Fitting a nanobody to an AraC family regulator

How does a binder grip a surface where charged and oily side chains sit together, spread over helices, a loop and a tail? Burying the oily groups is generally favorable, but polar groups stripped of water need new partners. That is the problem posed by this site on a multidrug resistance transcriptional activator of the AraC family, from Enterobacterales. The binder is a nanobody of 126 residues. All structures and binding effects here are computed, and none is measured.

Target sequence: MSDKFGEAVINDLKMWIERNLHMKLNINDVAAHSGYSKFYIQRLFRKVTGESIARHIRERKLEHARRDLESSNLSVLEIAHKYGFDTQQLFTRVFKKRFSIPPASYRQCHLKDIL

Starting nanobody: QVQLQESGGGLVQAGGSLRLSCAASGNTDGIYRMGWYRQAPGKERELVASIASGGRTKYADSVKGRFTISRDNAKNTVYLQMNSLKPEDTAVYYCAAVQYIESSSSGNVVNYTVYWGQGTQVTVSS

In silico complex, binder last:
């Protein structure tokens, strides 16, 4: 597959992922959408983007969750479910690892000025 | 405790550039935002730029497009690249780090602590 064709495939896949972050997205869902095998699409995605599909999905979910904490009244539990995390505890752990602060505390600190 | 070590200030002609550095040491767990504030004589301290642990940046309107905040791969040092400097940028520049502190006290469970550097003078001559 040429580099230009592979890039187009991955760009379309990233757009589809963005539209579907509210779903539980696993590799089977991604592969089915792409029309390629799980093995091939994962290799192609890493070649084009430099990261795994799973990491990309997690990163995008966490960024949208961060924005929801800033812009909505959704509870932490509701946000965790909105982005397909099995539990609030898992969401909180993953969020804290990425942003160094738990989701509830992030919301409170966002509402106040950083000194 | 967190200690902040600043460097890179000095005297520069208008139009010139400076790069400020701030290294955090000590118990840096939970630092979720670092940044630069400045204070000119007779004025209130103002945010210049900050960068979150996740990489999101914030800039004062007066420095957008001229200043760039960044974080190195070591995660405990932030830089402020200051280009196209103006006399109005003359100020003491303070590094700040905001640390999330978890405690069992209900009144302070979701509190944060702000650490400040000693400040470094930036002077931009006409």
């Amino acid at each position: 597959m040429s580099d230009k064709f592979g890039e187009a495939v991955i760009n379309d896949l990233k757009m589809w992922i963005e539209r579907n972050l509210h779903m539980k997205l696993n590799i089977n869902d991604v592969a089915a959408h792409s029309g390629y095998s799980k093995f091939y699409i994962q290799r192609l995605f890493r070649k084009v983007t430099g990261e795994s599909i799973a990491r990309h999905i997690r990163e995008r979910k966490l960024e949208h969750a961060r924005r929801d904490l800033e812009s909505s009244n959704l509870s932490v539990l509701e946000i965790a479910h909105k982005y397909g995390f099995d539990t609030q505890q898992l969401f909180t752990r993953v969020f804290k690892k990425r942003f160094s602060i738990p989701p509830a505390s992030y919301r409170q600190c966002h509402l106040k000025d950083i000194l | 405790q967190v200690q902040l070590q600043e460097s890179g200030g000095g005297l520069v002609q208008a139009g010139g550039s400076l790069r400020l550095s701030c290294a955090a040491s000590g118990n840096t767990d939970g630092i979720y935002r670092m940044g630069w504030y400045r204070q000119a004589p007779g004025k209130e301290r103002e945010l210049v730029a900050s960068i979150a642990s996740g990489g999101r940046t914030k800039y004062a309107d007066s420095v957008k497009g001229r200043f760039t905040i960044s974080r190195d791969n070591a995660k405990n040092t932030v830089y402020l690249q200051m280009n196209s400097l103006k006399p109005e940028d003359t100020a003491v520049y303070y590094c700040a780090a905001v640390q999330y502190i978890e405690s069992s006290s209900s009144g302070n469970v979701v509190n944060y602590t702000v650490y400040w550097g000693q400040g470094t003078q930036v002077t931009v001559s006409s």

Residues are numbered sequentially along each chain, without an antibody numbering scheme. Each mutant is built on the running best, initially the starting nanobody, and its substitutions carry forward only if it is predicted to bind better.

Q: Is the Y32F mutant likely to gain or lose affinity for the target?

A: It is predicted to gain affinity and becomes the running best. The starting nanobody cannot be placed reliably on the target, whereas F32, in CDR1, rests against target S100, I101, C109 and L115. Only a hydroxyl is removed, which suggests that this largely nonpolar patch prefers a ring with no polar group to bury.

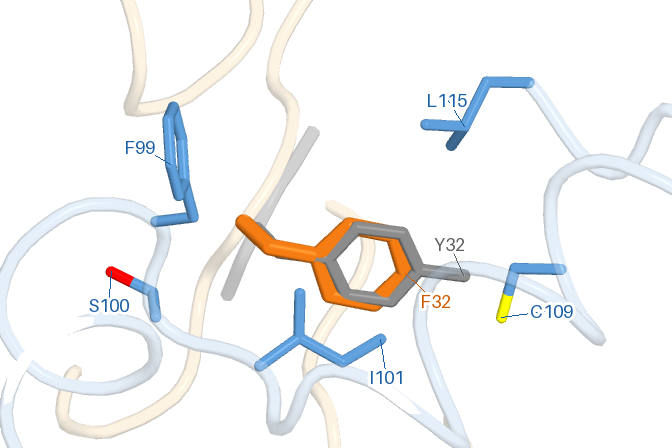
Y32F, with the old side chain in gray, the new one in orange and target residues, including S100, I101, C109 and L115, in blue. These views use one predicted model apiece and draw its polar contacts as dashes; only those that persist from model to model count as bonds in the text.

Q: Is the mutant with Y100W and Y112F worse at binding than the running best?

A: No, it is predicted to be equivalent, so neither substitution is kept. In CDR3, W100 retains the tyrosine's contacts with target I101, P102 and S105, reaches K96 and hydrogen bonds to S105. Binder F112 meets target I114 just as Y112 does. The added contacts bring no evident benefit.

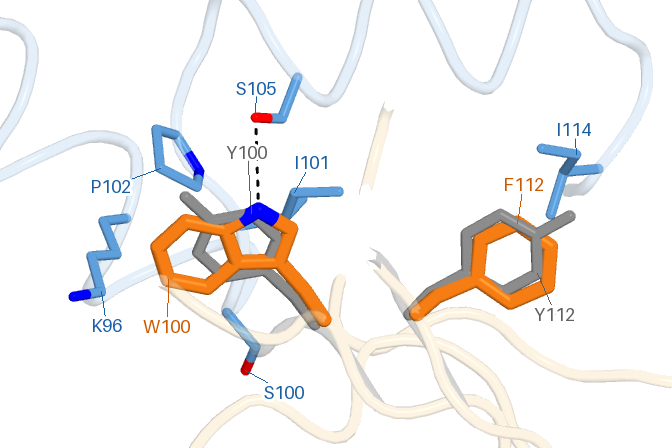
Y100W and Y112F with target K96, I101, P102, S105 and I114.

Q: Would I regret ordering F32Y, S53A and E102D together, as far as binding goes?

A: Probably; predicted binding gets worse, and no dependable complex emerges. The hydroxyl returns to position 32, CDR2 residue 53 loses the group that hydrogen bonds to target S100, and the CDR3 acid that pairs with target K96 is shortened. F32Y reverses the earlier gain and may be explanation enough.

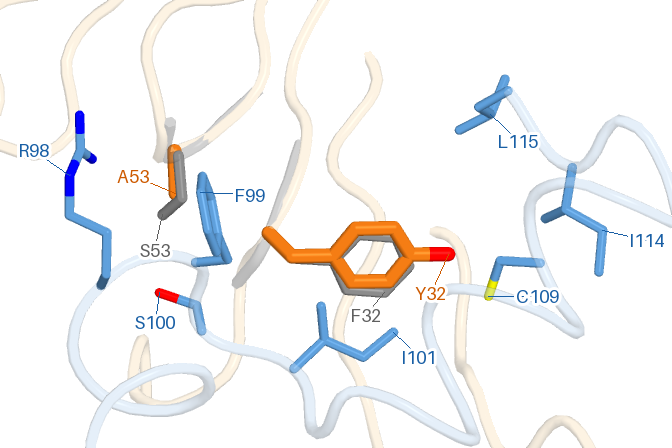
F32Y and S53A with target R98, F99, S100, I101 and C109.

Q: Is it true that F32L, S53D and G54P would leave binding unaffected?

A: No, binding is expected to drop, and the nanobody's placement becomes uncertain. Leucine is nonpolar but lacks the flat face of F32. In the running best, binder S53 and G54 both hydrogen bond to target R98 through their backbones, an arrangement that a rigid proline could disrupt. Any of the three substitutions may be responsible.

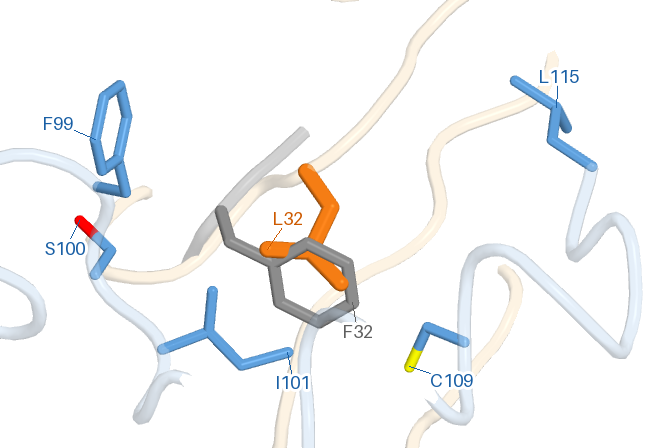
F32L with target F99, S100, I101, C109 and L115.

Q: Does the combination of S53H and R56Y weaken binding?

A: Yes, it is predicted to, and the mutant finds no convincing position. Binder S53 lies against target F99 and hydrogen bonds to S100, so histidine may be too bulky there. Binder R56, also in CDR2, lies beside target R66. This mutant alone cannot separate the two effects.

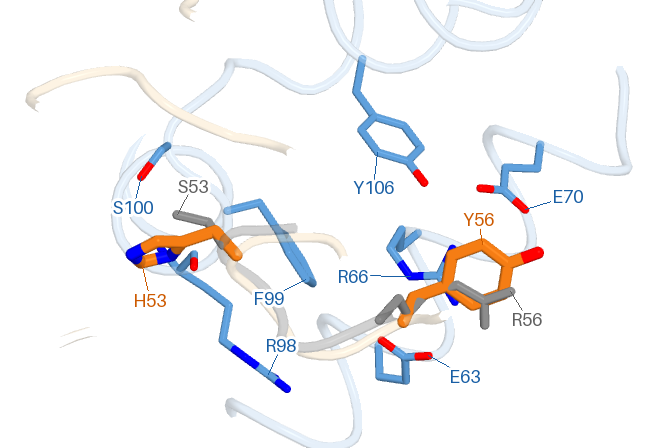
S53H and R56Y with target R66, E70, R98, F99 and S100.

Q: In terms of binding, is R56F an improvement or a regression over the running best?

A: Neither; it is computed to perform on par, and R56 stays. Phenylalanine keeps the contact with target R66 while removing a close pairing of positive charges. That repulsion apparently costs little. Since an aromatic ring is tolerated here, S53H looks the likelier cause of the previous loss.

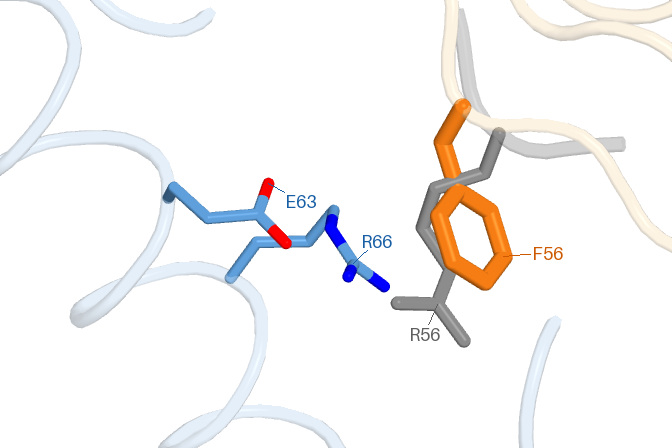
R56F with target E63 and R66.

Q: Is a mutant carrying F32Y and S53A likely to gain or lose affinity?

A: It is predicted to lose affinity, with no trustworthy structure for the complex. Binder E102 is untouched, so this pair does harm without E102D. The cause could be the added hydroxyl near target I101 and C109, the missing hydrogen bond to target S100, or both.

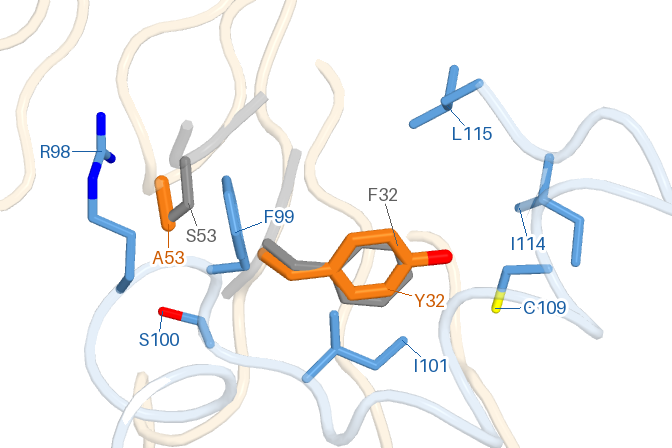
F32Y and S53A beside target F99, S100, I101, C109 and L115.

Q: Does the mutant with F32Y, R56S and E102D bind less well than the running best?

A: Yes, its modelled binding is worse, and its orientation is unresolved. Binder S53 is intact this time, while the side chains facing target R66 and K96 are shortened. Their share is unknown, but the recurrence of F32Y among the losses points toward the tyrosine.

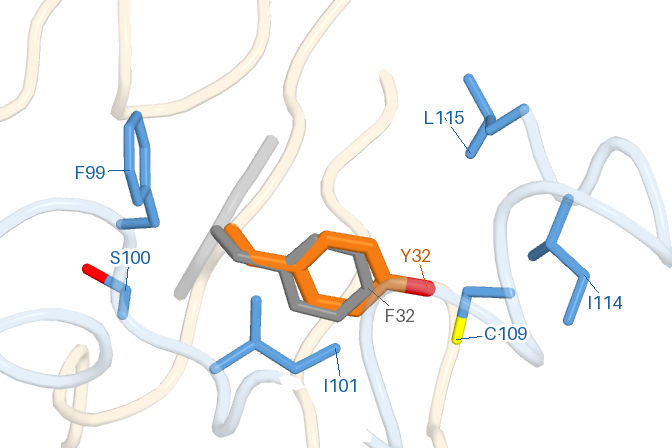
F32Y with target S100, I101, C109, I114 and L115.

Q: Is the combination of G30Y, S53A and V98A one I would regret ordering?

A: No, it improves predicted binding and becomes the running best. In CDR1, G30 only grazes target S100, whereas Y30 lies against both K96 and S100. Binder A53 keeps its contact with target F99 but gives up the hydrogen bonds to R98 and S100, so these are dispensable in this setting. In CDR3, A98 brushes target L115, where V98 has no consistent contact.

Target L115 also changes partners: it leaves binder F32, meets framework Y37, and forms hydrogen bonds through its backbone with binder R33 and S50. The new ring and the reseated tail may both help, but no single substitution can take the credit.

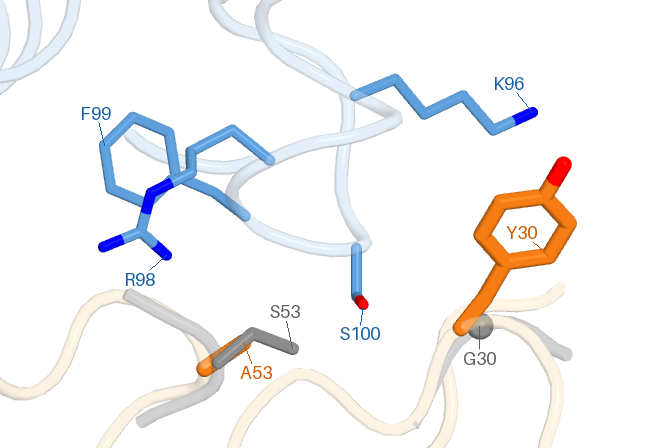
S53A and G30Y with target K96, R98, F99 and S100.

Q: Would F32S and R56H leave binding as it is?

A: No, predicted binding falls sharply, and no reliable complex remains. Binder F32 now touches target S100, I101, C109 and I114, a surface that a small polar serine is unlikely to cover. Binder R56 now forms a salt bridge with target E70, which a mostly neutral histidine would replace poorly.

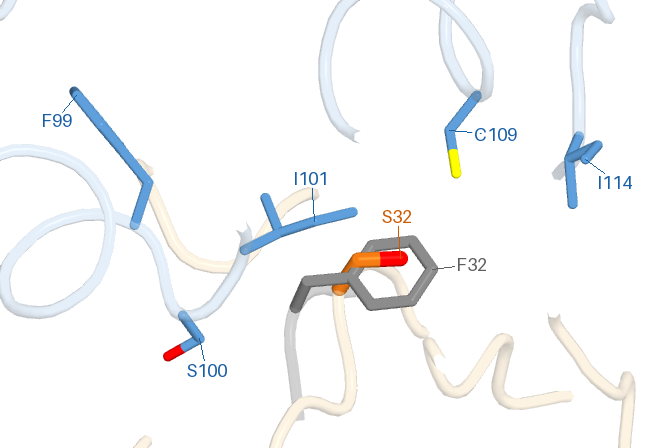
F32S with target F99, S100, I101, C109 and I114.

Q: Do Y100N, S103A and Y112D together weaken binding?

A: Yes, they are predicted to. Binder Y100 spans target K96, I101, P102 and S105, but N100 reaches only C109. Binder A103 loses the serine's hydrogen bond to target S105, and D112 trades contact with target I114 for a salt bridge to K112. The nanobody shifts, and binder D29 pairs with target K96. The new charge pairs seem not to repay what CDR3 gives up.

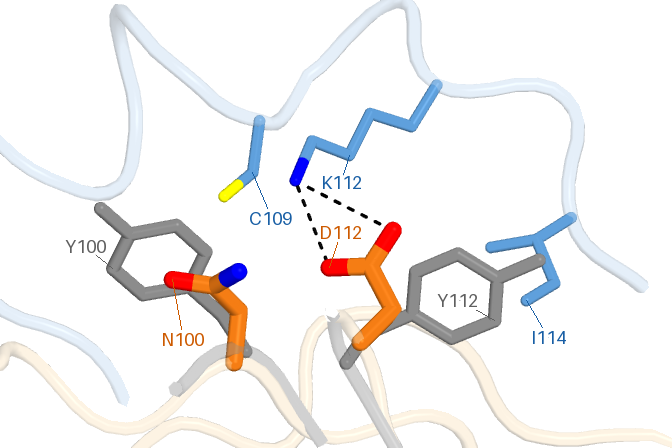
Y100N and Y112D with target C109, K112 and I114, the old binder superimposed on the new pose.

Q: Is the mutant with F32N, G54E and Y100F an improvement or a regression?

A: It is a large regression in predicted binding, with no well-defined placement. Asparagine puts a polar amide where F32 meets nonpolar target side chains. Glutamate may strain the binder backbone where G54 bonds to target R98, and Y100 loses its hydroxyl. The resemblance to the F32S mutant suggests that position 32 matters most, though neither mutant isolates it.

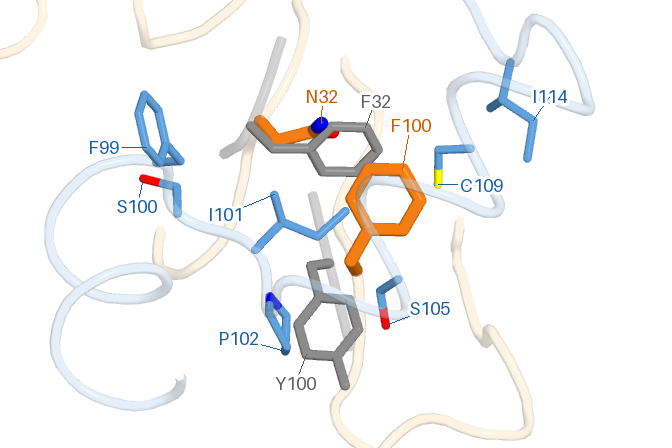
Y100F and F32N with target I101, P102, S105, C109 and I114.

Q: Should S50M with K58T be expected to raise or lower affinity?

A: The pair is expected to lower it. Both original CDR2 side chains hydrogen bond to the backbone of target L115, and K58 also forms a salt bridge with target D113. M50 touches L115 without that bond, and T58 makes no lasting contact. Binder R33 moves its hydrogen bond to target I114, while binder G54 and Y100 lose contact with target R98 and S105, respectively. The tail appears to need its polar partners.

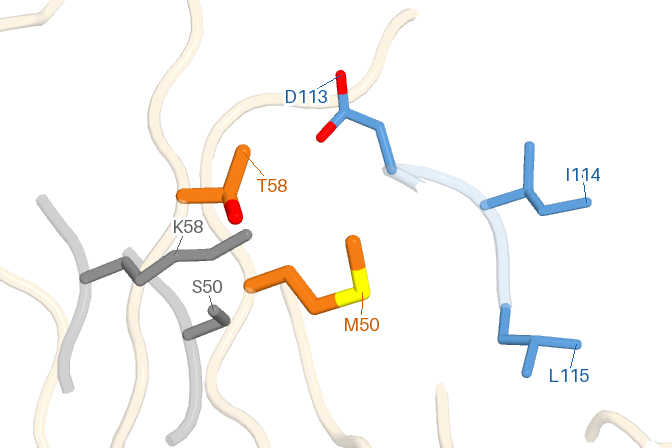
S50M and K58T with target D113, I114 and L115.

Q: Is the mutant with F32Y, A98V and N108A a poorer binder than the running best?

A: Yes, it is predicted to be poorer. Y32 hydrogen bonds to target H110 and meets Y106, but leaves S100 and I114. Binder V98 contacts target L115 more fully, while A108 loses a faint contact with target Q108. Elsewhere, the hydrogen bonds from binder R33 to target L115 and from binder G54 to target R98 disappear. Satisfying the hydroxyl may draw the ring out of place, though the larger valine could also disturb the tail.

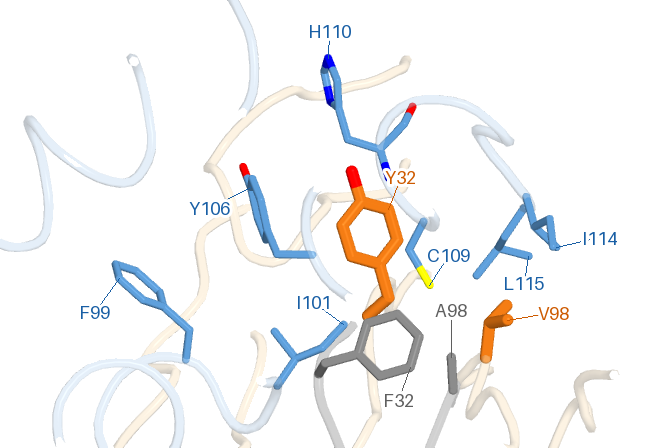
F32Y and A98V with target I101, Y106, C109, H110 and L115.

Q: Would ordering Y30G, F32Y and Y100F together be a cause for regret?

A: Probably; computed binding gets worse. Without its ring, binder position 30 loses target K96 and scarcely reaches S100. Y32 loses target I114, and F100 keeps target I101, P102 and S105 but loses K96. Each substitution trims the interface, so the cost may be shared.

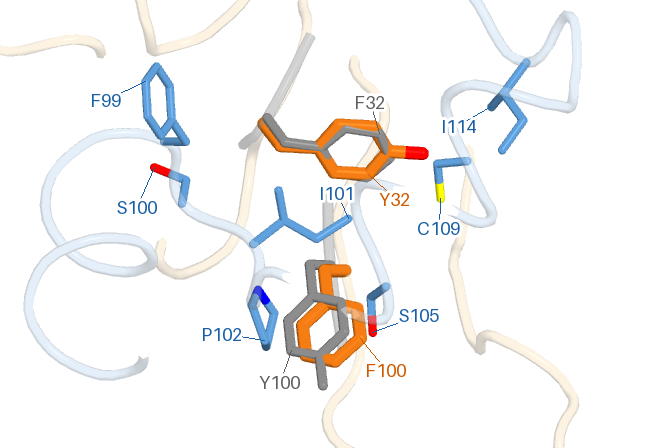
F32Y and Y100F with target S100, I101, P102, S105, C109 and I114.

Q: Is binding indifferent to the combination of F32Y, A97I and Y100S?

A: No, it is predicted to drop steeply, and the nanobody cannot be placed with confidence. Besides restoring the hydroxyl at position 32, this mutant enlarges a CDR3 residue that just reaches target L115 and removes the ring covering target I101 and P102. Crowding and lost nonpolar contact are both plausible causes.

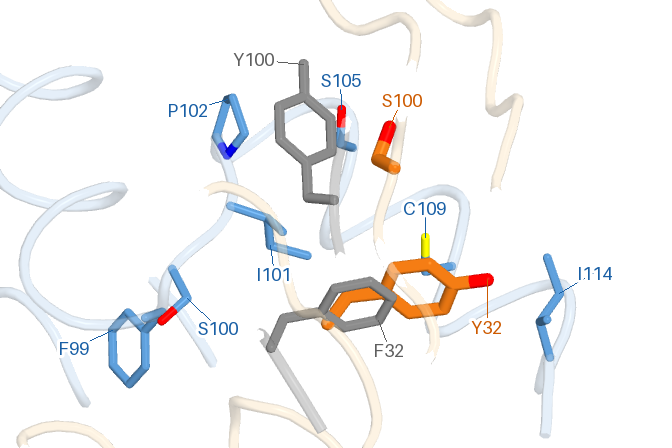
F32Y and Y100S with target I101, P102, S105 and C109.

Q: Does pairing G35A with R56E weaken binding?

A: No, it greatly strengthens predicted binding, and the mutant becomes the running best. In CDR1, G35 has no stable contact, but the methyl group of A35 meets target L115. Binder A96 and V114 now touch that leucine too, suggesting a snugger pocket. E56 gives up the arginine's contacts with target R66 and E70 and forms no steady new one, and binder Y100 loses target K96.

The pocket is the more visible explanation. However, reversing the charge near target R66 could help at a distance, and neither substitution is tested alone.

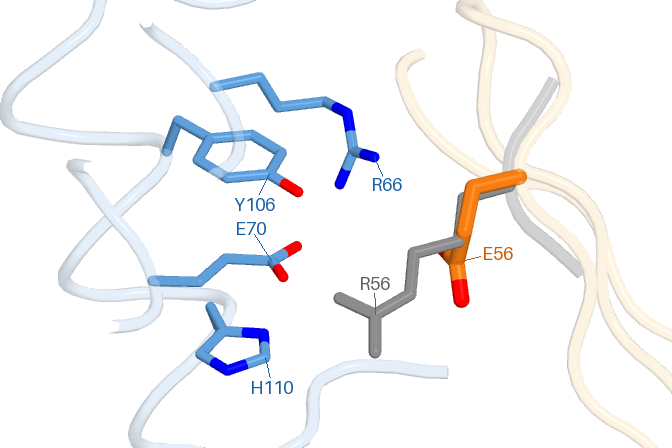
R56E with target R66, E70, Y106 and H110.

Q: For binding, is Y100V with Y112F a step forward or back?

A: It is predicted to be a large step back, so the running best stands. V100 loses target I101, P102 and S105 and only skims C109, while F112 keeps target I114 and adds K112. The nanobody shifts much as it does in the Y100N mutant, parting binder F32 from target S100, and here also binder A53 from target F99. Because Y112F is tolerated alongside Y100W, the missing ring at position 100 is the likelier cause.

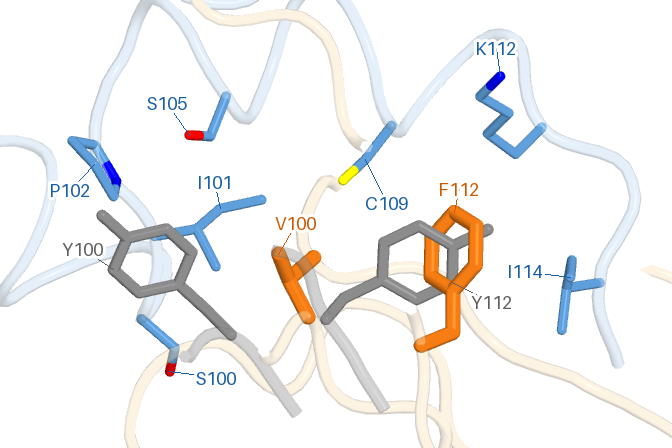
Y100V and Y112F with target I101, P102, S105, C109, K112 and I114.

The best design overall carries G30Y, Y32F, G35A, S53A, R56E and V98A. It is predicted to bind far better than the starting nanobody, with moderate confidence in its modelled interface.

Final sequence: QVQLQESGGGLVQAGGSLRLSCAASGNTDYIFRMAWYRQAPGKERELVASIAAGGETKYADSVKGRFTISRDNAKNTVYLQMNSLKPEDTAVYYCAAAQYIESSSSGNVVNYTVYWGQGTQVTVSS

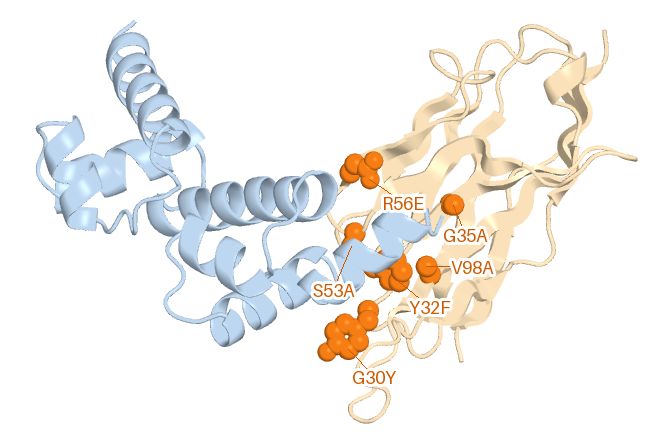
The whole final complex, with the target in pale blue, the binder in pale orange and the side chains that differ from the start as orange spheres.

For this target, the predictions favor aromatic rings around its S100 to P102 loop. The clearest preference is phenylalanine at binder position 32, against target S100, I101, C109 and I114. Binder position 100 does best with tyrosine or tryptophan over target I101, P102 and S105. Around these, binder Y30 covers target K96 and S100, a small residue at 53 meets target F99, and E102 pairs with target K96, though their separate contributions are untested.

The predictions also favor enclosing the target's tail. Binder A35, Y37, A96, A98 and V114 give target L115 a largely nonpolar pocket, while binder R33, S50 and K58 hydrogen bond to its backbone. K58 also pairs with target D113, and a ring at binder position 112 meets target I114. Binder position 56 needs no positive charge.

The changes to avoid, judging mostly from combined substitutions, are tyrosine or a nonaromatic side chain at 32, loss of the ring at 100, bulky or charged residues at 53, replacement of G54, and removal of the polar groups at 50 and 58. An extra hydrogen bond or salt bridge does not by itself promise better predicted binding, especially when it comes at the expense of these contacts.